The target was a WYL domain-containing protein from Nocardioides, possibly a single domain of it: MGQPAAKVVRRLTRAHEKDRAVRLRLGGRRRPTWGYVLALTDSWVVVHVLTDGYFLDEVTLVRLQDVERVDKDPAPDFTRRVVDGLGVPVATLDAAPGATLGLLLRSLADRGRLVLLHQRVAPDYLHVEVGIILAVGKKHLKFHAVKGDGRWWPTWGRRQLARIERVSVGGRYLAALERFGDPPPAHDTGS

The starting design was a 65-residue minibinder: MSEELLEELLEIAEKRFKEQGDGNPGAVEYFKEKLKNAKTDKEKKKTAIDFLDYVDYDVKKFEKA

Folding the sequences together gives this model.
Amino acid sequence: MGQPAAKVVRRLTRAHEKDRAVRLRLGGRRRPTWGYVLALTDSWVVVHVLTDGYFLDEVTLVRLQDVERVDKDPAPDFTRRVVDGLGVPVATLDAAPGATLGLLLRSLADRGRLVLLHQRVAPDYLHVEVGIILAVGKKHLKFHAVKGDGRWWPTWGRRQLARIERVSVGGRYLAALERFGDPPPAHDTGS
Amino acid sequence: MSEELLEELLEIAEKRFKEQGDGNPGAVEYFKEKLKNAKTDKEKKKTAIDFLDYVDYDVKKFEKA
Repeated sequence: MGQPAAKVVRRLTRAHEKDRAVRLRLGGRRRPTWGYVLALTDSWVVVHVLTDGYFLDEVTLVRLQDVERVDKDPAPDFTRRVVDGLGVPVATLDAAPGATLGLLLRSLADRGRLVLLHQRVAPDYLHVEVGIILAVGKKHLKFHAVKGDGRWWPTWGRRQLARIERVSVGGRYLAALERFGDPPPAHDTGS
Repeated sequence: MSEELLEELLEIAEKRFKEQGDGNPGAVEYFKEKLKNAKTDKEKKKTAIDFLDYVDYDVKKFEKA
């Protein structure tokens, strides 16, 4: 957690305080993540992502240790003007510094809503999947995945929290899967 | 590493995968295919360690041998 993490935290904090978009360069990924910082915890940064054409899209949680570099938006006032003009408000999030991934997820998504999950299976294999979070435990979450064609896997399974590098909620891709995919399977809610 | 040890480690990893109820069969296929295609003992050992680590097995027990 050396000097690059400290610089990253300082730059994210300043961008958050100034309501300015940032560009995050993540380890092993070609495209930066562009968007507004909604919250910063000890382990996570929460970003409301901008896509092509300044459209606010999903909200994404990124593990701070995976952020290699934070670049400033080159035209922050123009970016804000376009975003405001497009009429979708930047989300807000009230998060404690010690908030866990589970608490952040409960703050960002209702139960039963789709999330997009990035899990590091091996150093050279990052698995991306969509599904619903059934429960968040201490070291694992219970997850029922849906395929890209809207069909659900037969059963839910566990995902290790330590391997999760990024989680996204909302946005146009997940909305399309929710609208046009198969209905989610019934789950026992614990009673 | 011997073929026998490698088979034992794979059995441990698969058992733990099933016990965890993991719905990600692509991960198991990834490791099995990579192991089958490994051409050196170094590649085989690394793949086995990565698979054991993925199923949350204490790799220190493996590395002590």

The site lay mostly on target strands and loops, mixing nonpolar side chains with arginines. From the binder's second helix, Ala27, Tyr30 and Phe31 covered a patch formed by target Val121, Ala122 and Tyr125, while Pro25 rested on target Trp153. Target Asp124 made a hydrogen bond with binder Tyr30 and a salt bridge with binder Lys34. Asn24, in the binder's preceding loop, met target His127, and Asp53 and Tyr54 in its third helix reached target Arg163.

All structures and binding changes here were computed, not measured. Each mutant was built on the baseline, the best design up to that point.

The first mutant swapped binder Asn24 to Thr, Tyr30 to Phe and Tyr54 to Val, and its predicted affinity was lower than the baseline's. Asn24 had hydrogen-bonded to target His127 and Tyr30 to target Asp124, while Tyr54 had lain against target Val121 and Arg163. Phe lacks the hydroxyl and Val is much smaller than Tyr, but the mutant could not be placed reliably, so the cause stayed uncertain.

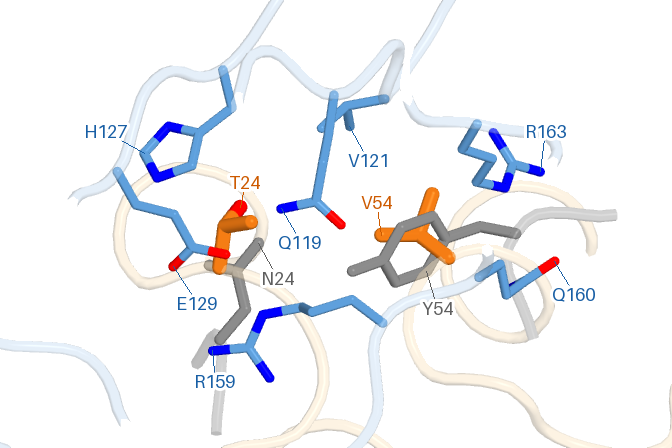
Binder Asn24 to Thr and Tyr54 to Val, with old side chains gray, new ones orange, and target residues including Val121, His127 and Arg163 blue. These views use one predicted model apiece and draw its polar contacts as dashes; the discussion ignores those that don't recur across predictions.

Against the baseline, binder Gln20 to Asp likely tied on predicted binding. Gln20, in the first helix, had only grazed target Arg158, and Asp formed a salt bridge with it. An exposed charge pair may gain little over contact with water, which could explain the tie. The swap was not kept.

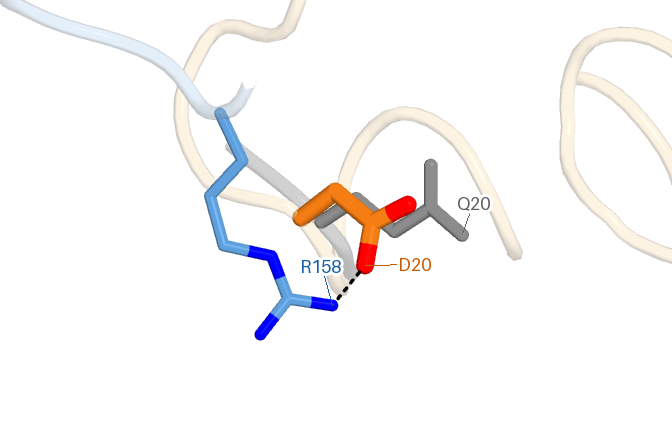
Binder Gln20 to Asp beside target Arg158.

If binder Asn24 to Arg, Ala27 to Arg and Tyr54 to Trp were made together, binding would probably be compromised, the model predicted. Ala27 and Tyr54 had both sat against target Val121, with Asn24 on target His127. No dependable pose emerged. Each swap added bulk, and the arginines brought positive charge toward an arginine-rich surface, so crowding and repulsion were both plausible.

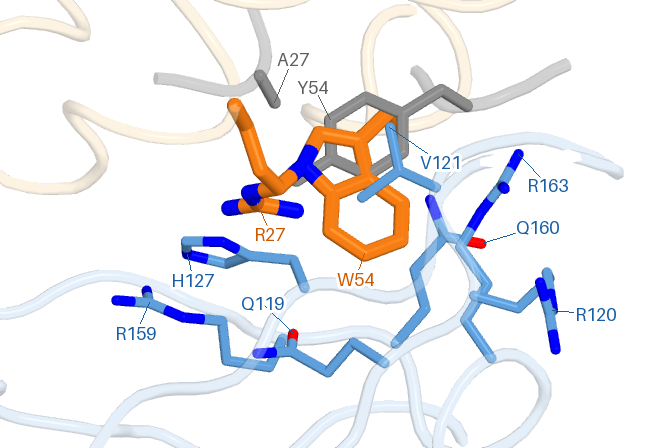
Binder Tyr54 to Trp and Ala27 to Arg near target Val121, His127 and Arg163.

With binder Gln20 to Met and Gly23 to Asp, computed affinity was similar to the baseline's. Met20 leaned on target Gln160. Gly23, in the loop, had only skimmed the target, whereas Asp23 lay against target Gly157 and hydrogen-bonded to the backbone of Arg158. These added contacts brought no clear gain, and the starting design stayed the baseline.

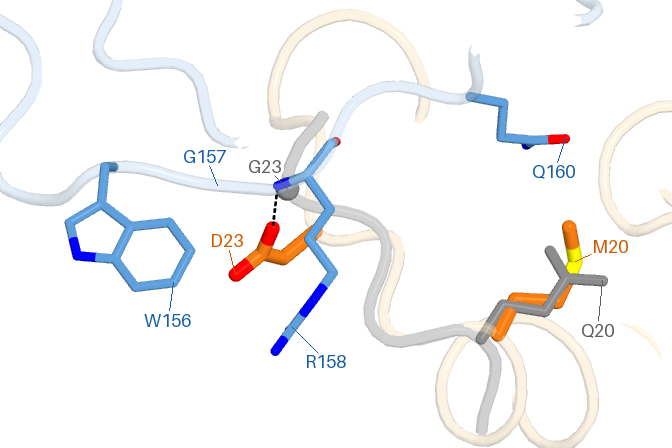
Binder Gly23 to Asp and Gln20 to Met near target Gly157, Arg158 and Gln160, with the old binder laid onto the new pose.

Against the baseline, binder Gln20 to Glu, Asn24 to His and Asp53 to Lys likely drew level on modelled binding. Binder Glu20 and Asp22 formed salt bridges with target Arg158, whose backbone also paired with the binder loop. His24 held on to target His127 and added a hydrogen bond to Glu129. Lys53 kept the backbone hydrogen bond to target Arg163 but lost the salt bridge. Gains and losses may have cancelled, and nothing was carried forward.

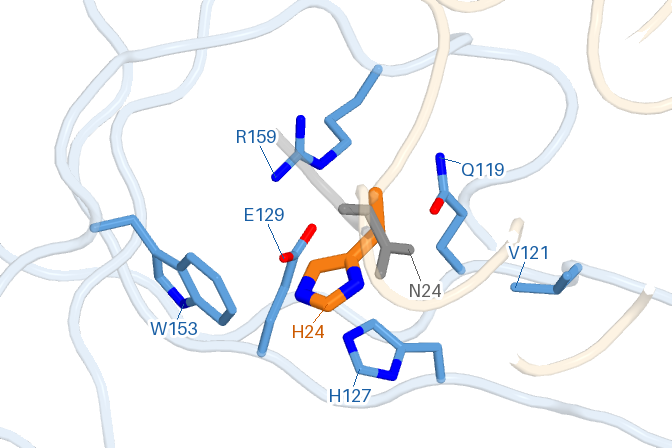
Binder Asn24 to His among target residues including His127 and Glu129.

Swapping binder Gly23 to Asn and Asp56 to Glu would probably improve binding, according to the prediction. The amide of Asn can both donate and accept hydrogen bonds, and Asn23 bonded to target Thr155, including its backbone. In the loop after the third helix, Asp56 had hardly reached target His140 and Gln160. Glu, one methylene longer, hydrogen-bonded to the former and rested against the latter. Either swap could have driven the gain, and both entered the baseline.

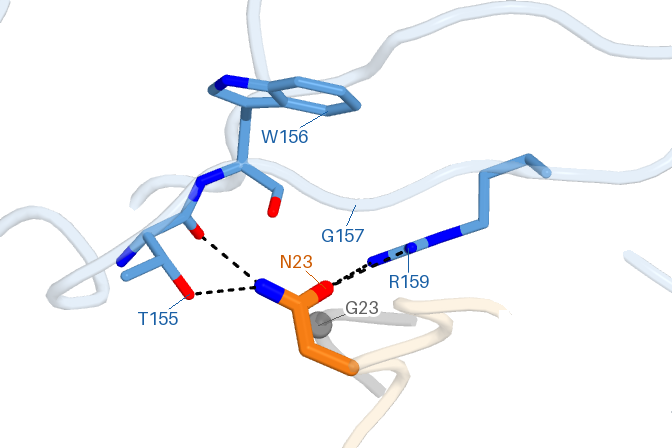
Binder Gly23 to Asn with target Thr155, Trp156, Gly157 and Arg159.

For binder Asp50 to Asn, predicted affinity was similar to that of the new baseline. Asp50, in the third helix, had sat against target Pro123, which Asn only brushed. Neither that contact nor the negative charge seemed to matter much here, and the baseline kept Asp.

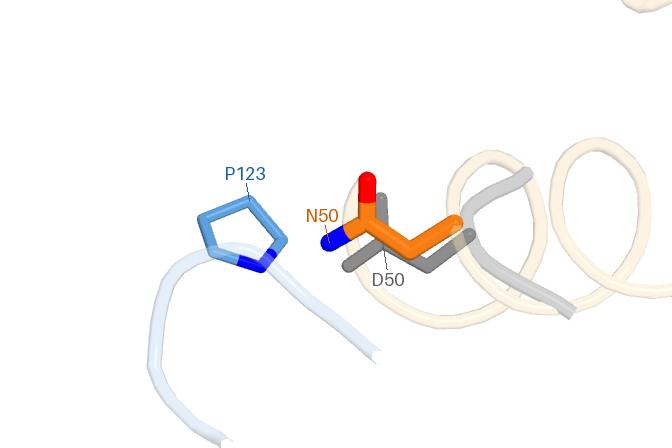
Binder Asp50 to Asn next to target Pro123.

Against the baseline, binder Gly26 to Val with Tyr54 to Glu likely lost heavily on predicted binding. Gly26, in the second helix, had lightly touched target Tyr125 and His127, where a branched side chain might not fit. Glu54 replaced the aromatic ring beside target Val121 and Arg163 with a charge poorly suited to nonpolar packing. Both explanations remained inferences, since the mutant had no trustworthy pose.

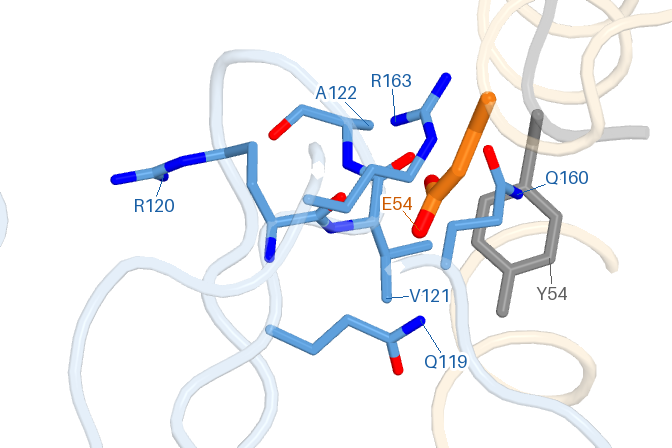
Binder Tyr54 to Glu near target Val121, Gln160 and Arg163, with the mutant laid onto the earlier design's pose.

If binder Gln20 to Asn and Asp50 to Asn were combined, modelled binding would probably be greatly improved. The contacts did not explain this. Gln20 had made a backbone hydrogen bond with target Arg158 in the baseline, yet Asn20 scarcely met that residue, and Asn50 loosened the contact with target Pro123. Since Asp50 to Asn alone had tied, the gain seemed to need Asn20, by itself or in combination. Both swaps were kept.

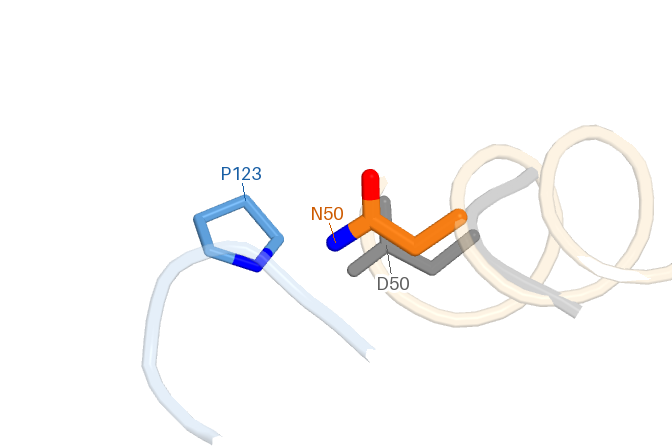
Binder Asp50 to Asn with target Pro123.

The mutant with binder Asn23 to Asp and Glu56 to Asp had far lower computed affinity than the baseline. Asn23 had by then been hydrogen-bonding to the backbones of target Thr155 and Trp156. Asp still bonded to target Thr155 and Arg159 but lost those links to the Thr155 and Trp156 backbone, perhaps because a carboxylate cannot donate hydrogen bonds. The shorter Asp56 let go of target His140 and Gln160, and binder Asp22 lost its salt bridge to target Arg159.

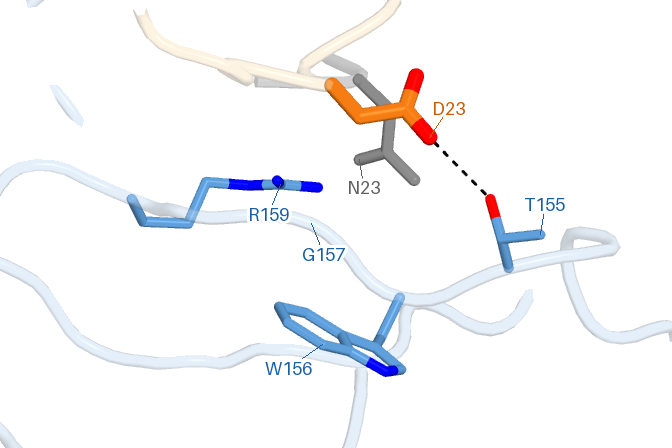
Binder Asn23 to Asp beside target Thr155, Trp156 and Arg159.

Against the baseline, binder Leu10 to Ile, Lys42 to Glu and Asn50 to Asp likely tied on predicted binding. Positions 10 and 42 made no lasting target contact before or after, and Asp50 settled back onto target Pro123. Binder Asp22 moved its salt bridge from target Arg159 to Arg158, while binder Asn23 lost some hydrogen bonding. Position 50 again looked tolerant, and the baseline stood.

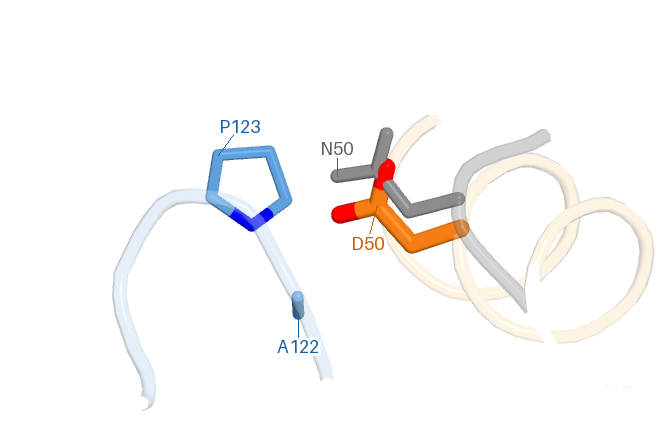
Binder Asn50 to Asp near target Ala122 and Pro123.

Changing binder Pro25 to Gln would probably improve binding, the model indicated. Pro25, at the start of the second helix, had rested on target Trp153, whereas Gln made no persistent contact. Binder Asn24 gained packing against target His127, and binder Asn23 lost a hydrogen bond to target Thr155. Removing the rigid proline may have let the loop settle better, though the contacts gave no clear answer. Gln25 joined the baseline.

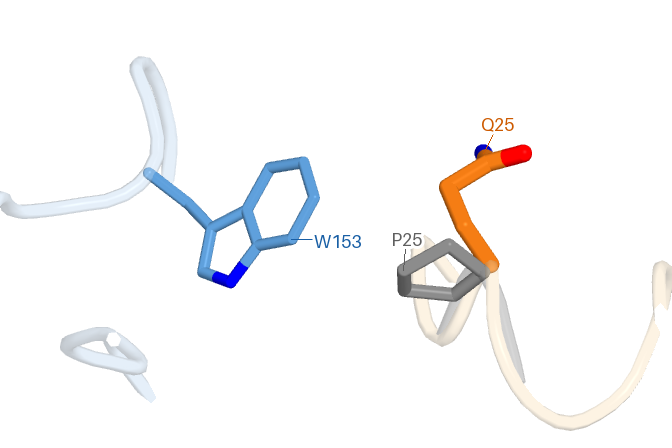
Binder Pro25 to Gln beside target Trp153.

With binder Asn24 to Arg and Tyr54 to Asp, expected affinity was far below the baseline's. Asn24 had hydrogen-bonded to target Gln119 and His127, a spot that may be too tight for Arg. Asp was unlikely to cover target Val121 and Arg163 as the tyrosine ring had. The model found no convincing placement, and the effects of the swaps could not be separated.

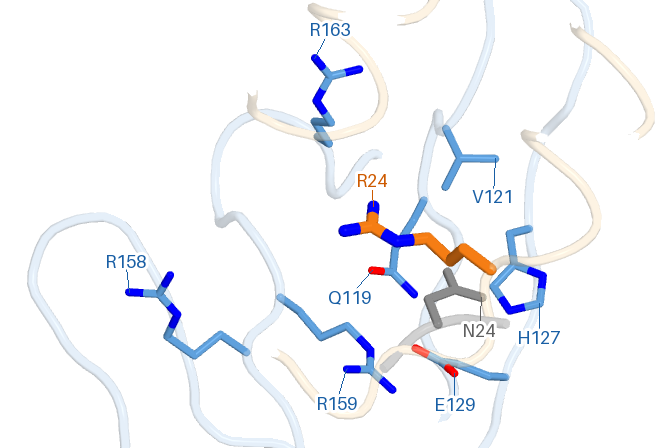
Binder Asn24 to Arg among target residues including Gln119, His127 and Arg159.

Against the baseline, binder Gly21 to Trp, Ala27 to Val and Glu56 to Arg likely lost by a wide margin on computed binding. Trp21 added packing against target Trp156, and Val27 touched target His127 as well as Val121. Arg56 still bonded to target His140 but left Gln160. Binder Asn23 and Asn24 traded hydrogen bonds, losing those to target Gln119, Arg159 and the Thr155 backbone. The added bulk may have displaced the loop, or the charge reversal may have been unwelcome near the target's arginines.

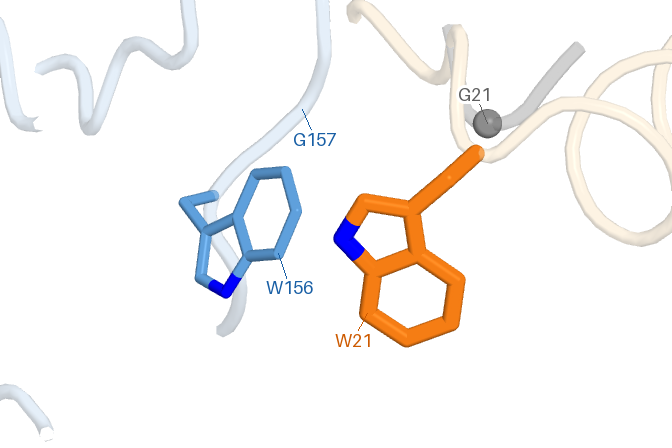
Binder Gly21 to Trp with target Trp156 and Gly157.

If binder Glu7 to Lys, Lys46 to Gln and Tyr57 to Ile were made, predicted binding would probably be improved. None of these positions, in the first helix, the third helix and the loop after it, held a stable target contact before or after. Target Gln119 switched its hydrogen bond from binder Asn24 to Tyr54. The effect was presumably indirect and could not be assigned to one swap, and all three were kept.

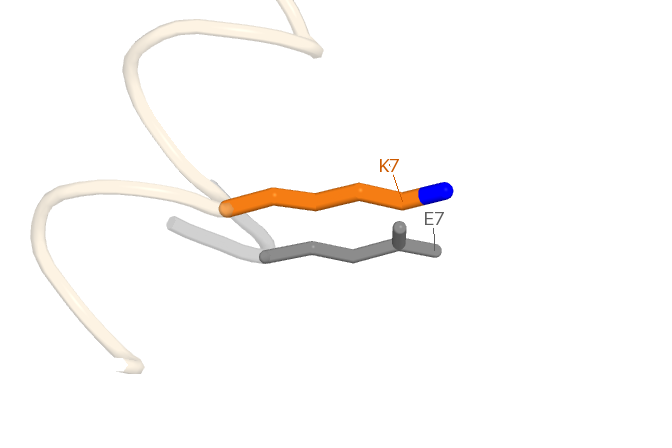
Binder Glu7 to Lys, with no target residue close enough to be drawn.

The mutant carrying binder Phe31 to Ile, Lys34 to Arg and Asp53 to Tyr had far lower predicted affinity than the baseline. Phe31 had covered target Val121 and Ala122, while Lys34 and Asp53 had formed salt bridges with target Asp124 and Arg163, respectively. No reliable pose was obtained. Lys53 had been tolerated in an earlier combination, so the lost aromatic ring at 31 or the larger side chains at 34 and 53 may have mattered more than the lost acid.

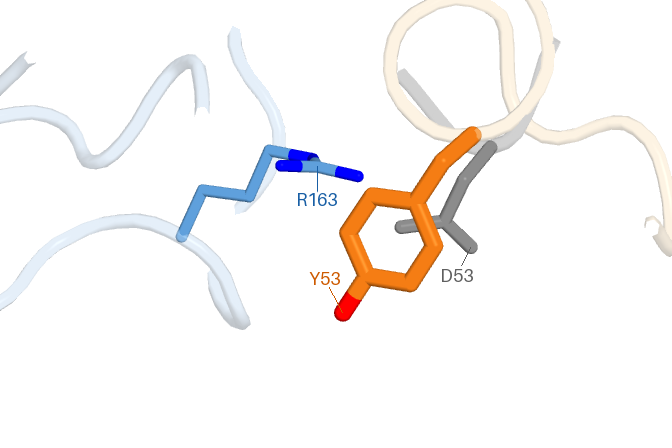
Binder Asp53 to Tyr beside target Arg163, with the mutant laid onto the earlier design's pose.

The best design carried Glu7 to Lys, Gln20 to Asn, Gly23 to Asn, Pro25 to Gln, Lys46 to Gln, Asp50 to Asn, Asp56 to Glu and Tyr57 to Ile. Its interface was modelled with confidence, and its predicted binding was far better than the starting design's.

Its sequence was: MSEELLKELLEIAEKRFKENGDNNQGAVEYFKEKLKNAKTDKEKKQTAINFLDYVEIDVKKFEKA

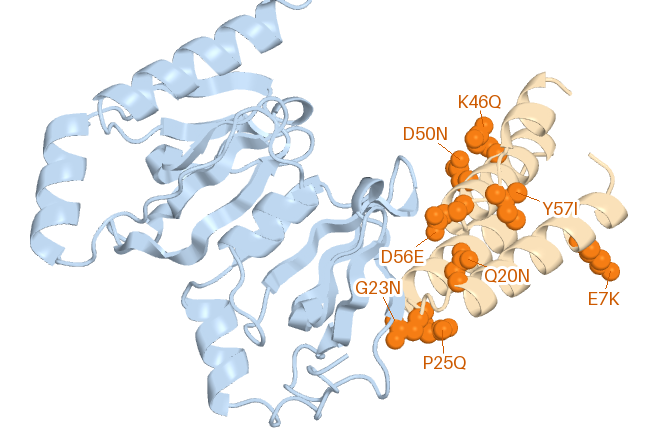
The whole final complex, with the target pale blue, the binder pale orange and side chains that differ from the start as orange spheres.

The predictions favored a binder that covered target Val121, Ala122 and Tyr125 with a small Ala27 and aromatic Tyr30, Phe31 and Tyr54. Around that patch they favored complementary charges: binder Lys34 for target Asp124, and binder Asp22, Asp53 and Glu56 for target Arg159, Arg163 and Arg158, respectively, with Glu56 also long enough to reach target His140. Neutral amides suited the loop, with binder Asn23 on the backbone of target Thr155 and Trp156 and binder Asn24 on target His127. Binder Asn20 and Gln25 were favored for less evident reasons.

They disfavored every mutant that replaced binder Tyr54, put Arg at 24, enlarged Gly21 or Ala27, or shortened Glu56 or reversed its charge, although each of those swaps came with others. Extra contacts alone were a poor guide, since several mutants added them without any predicted gain.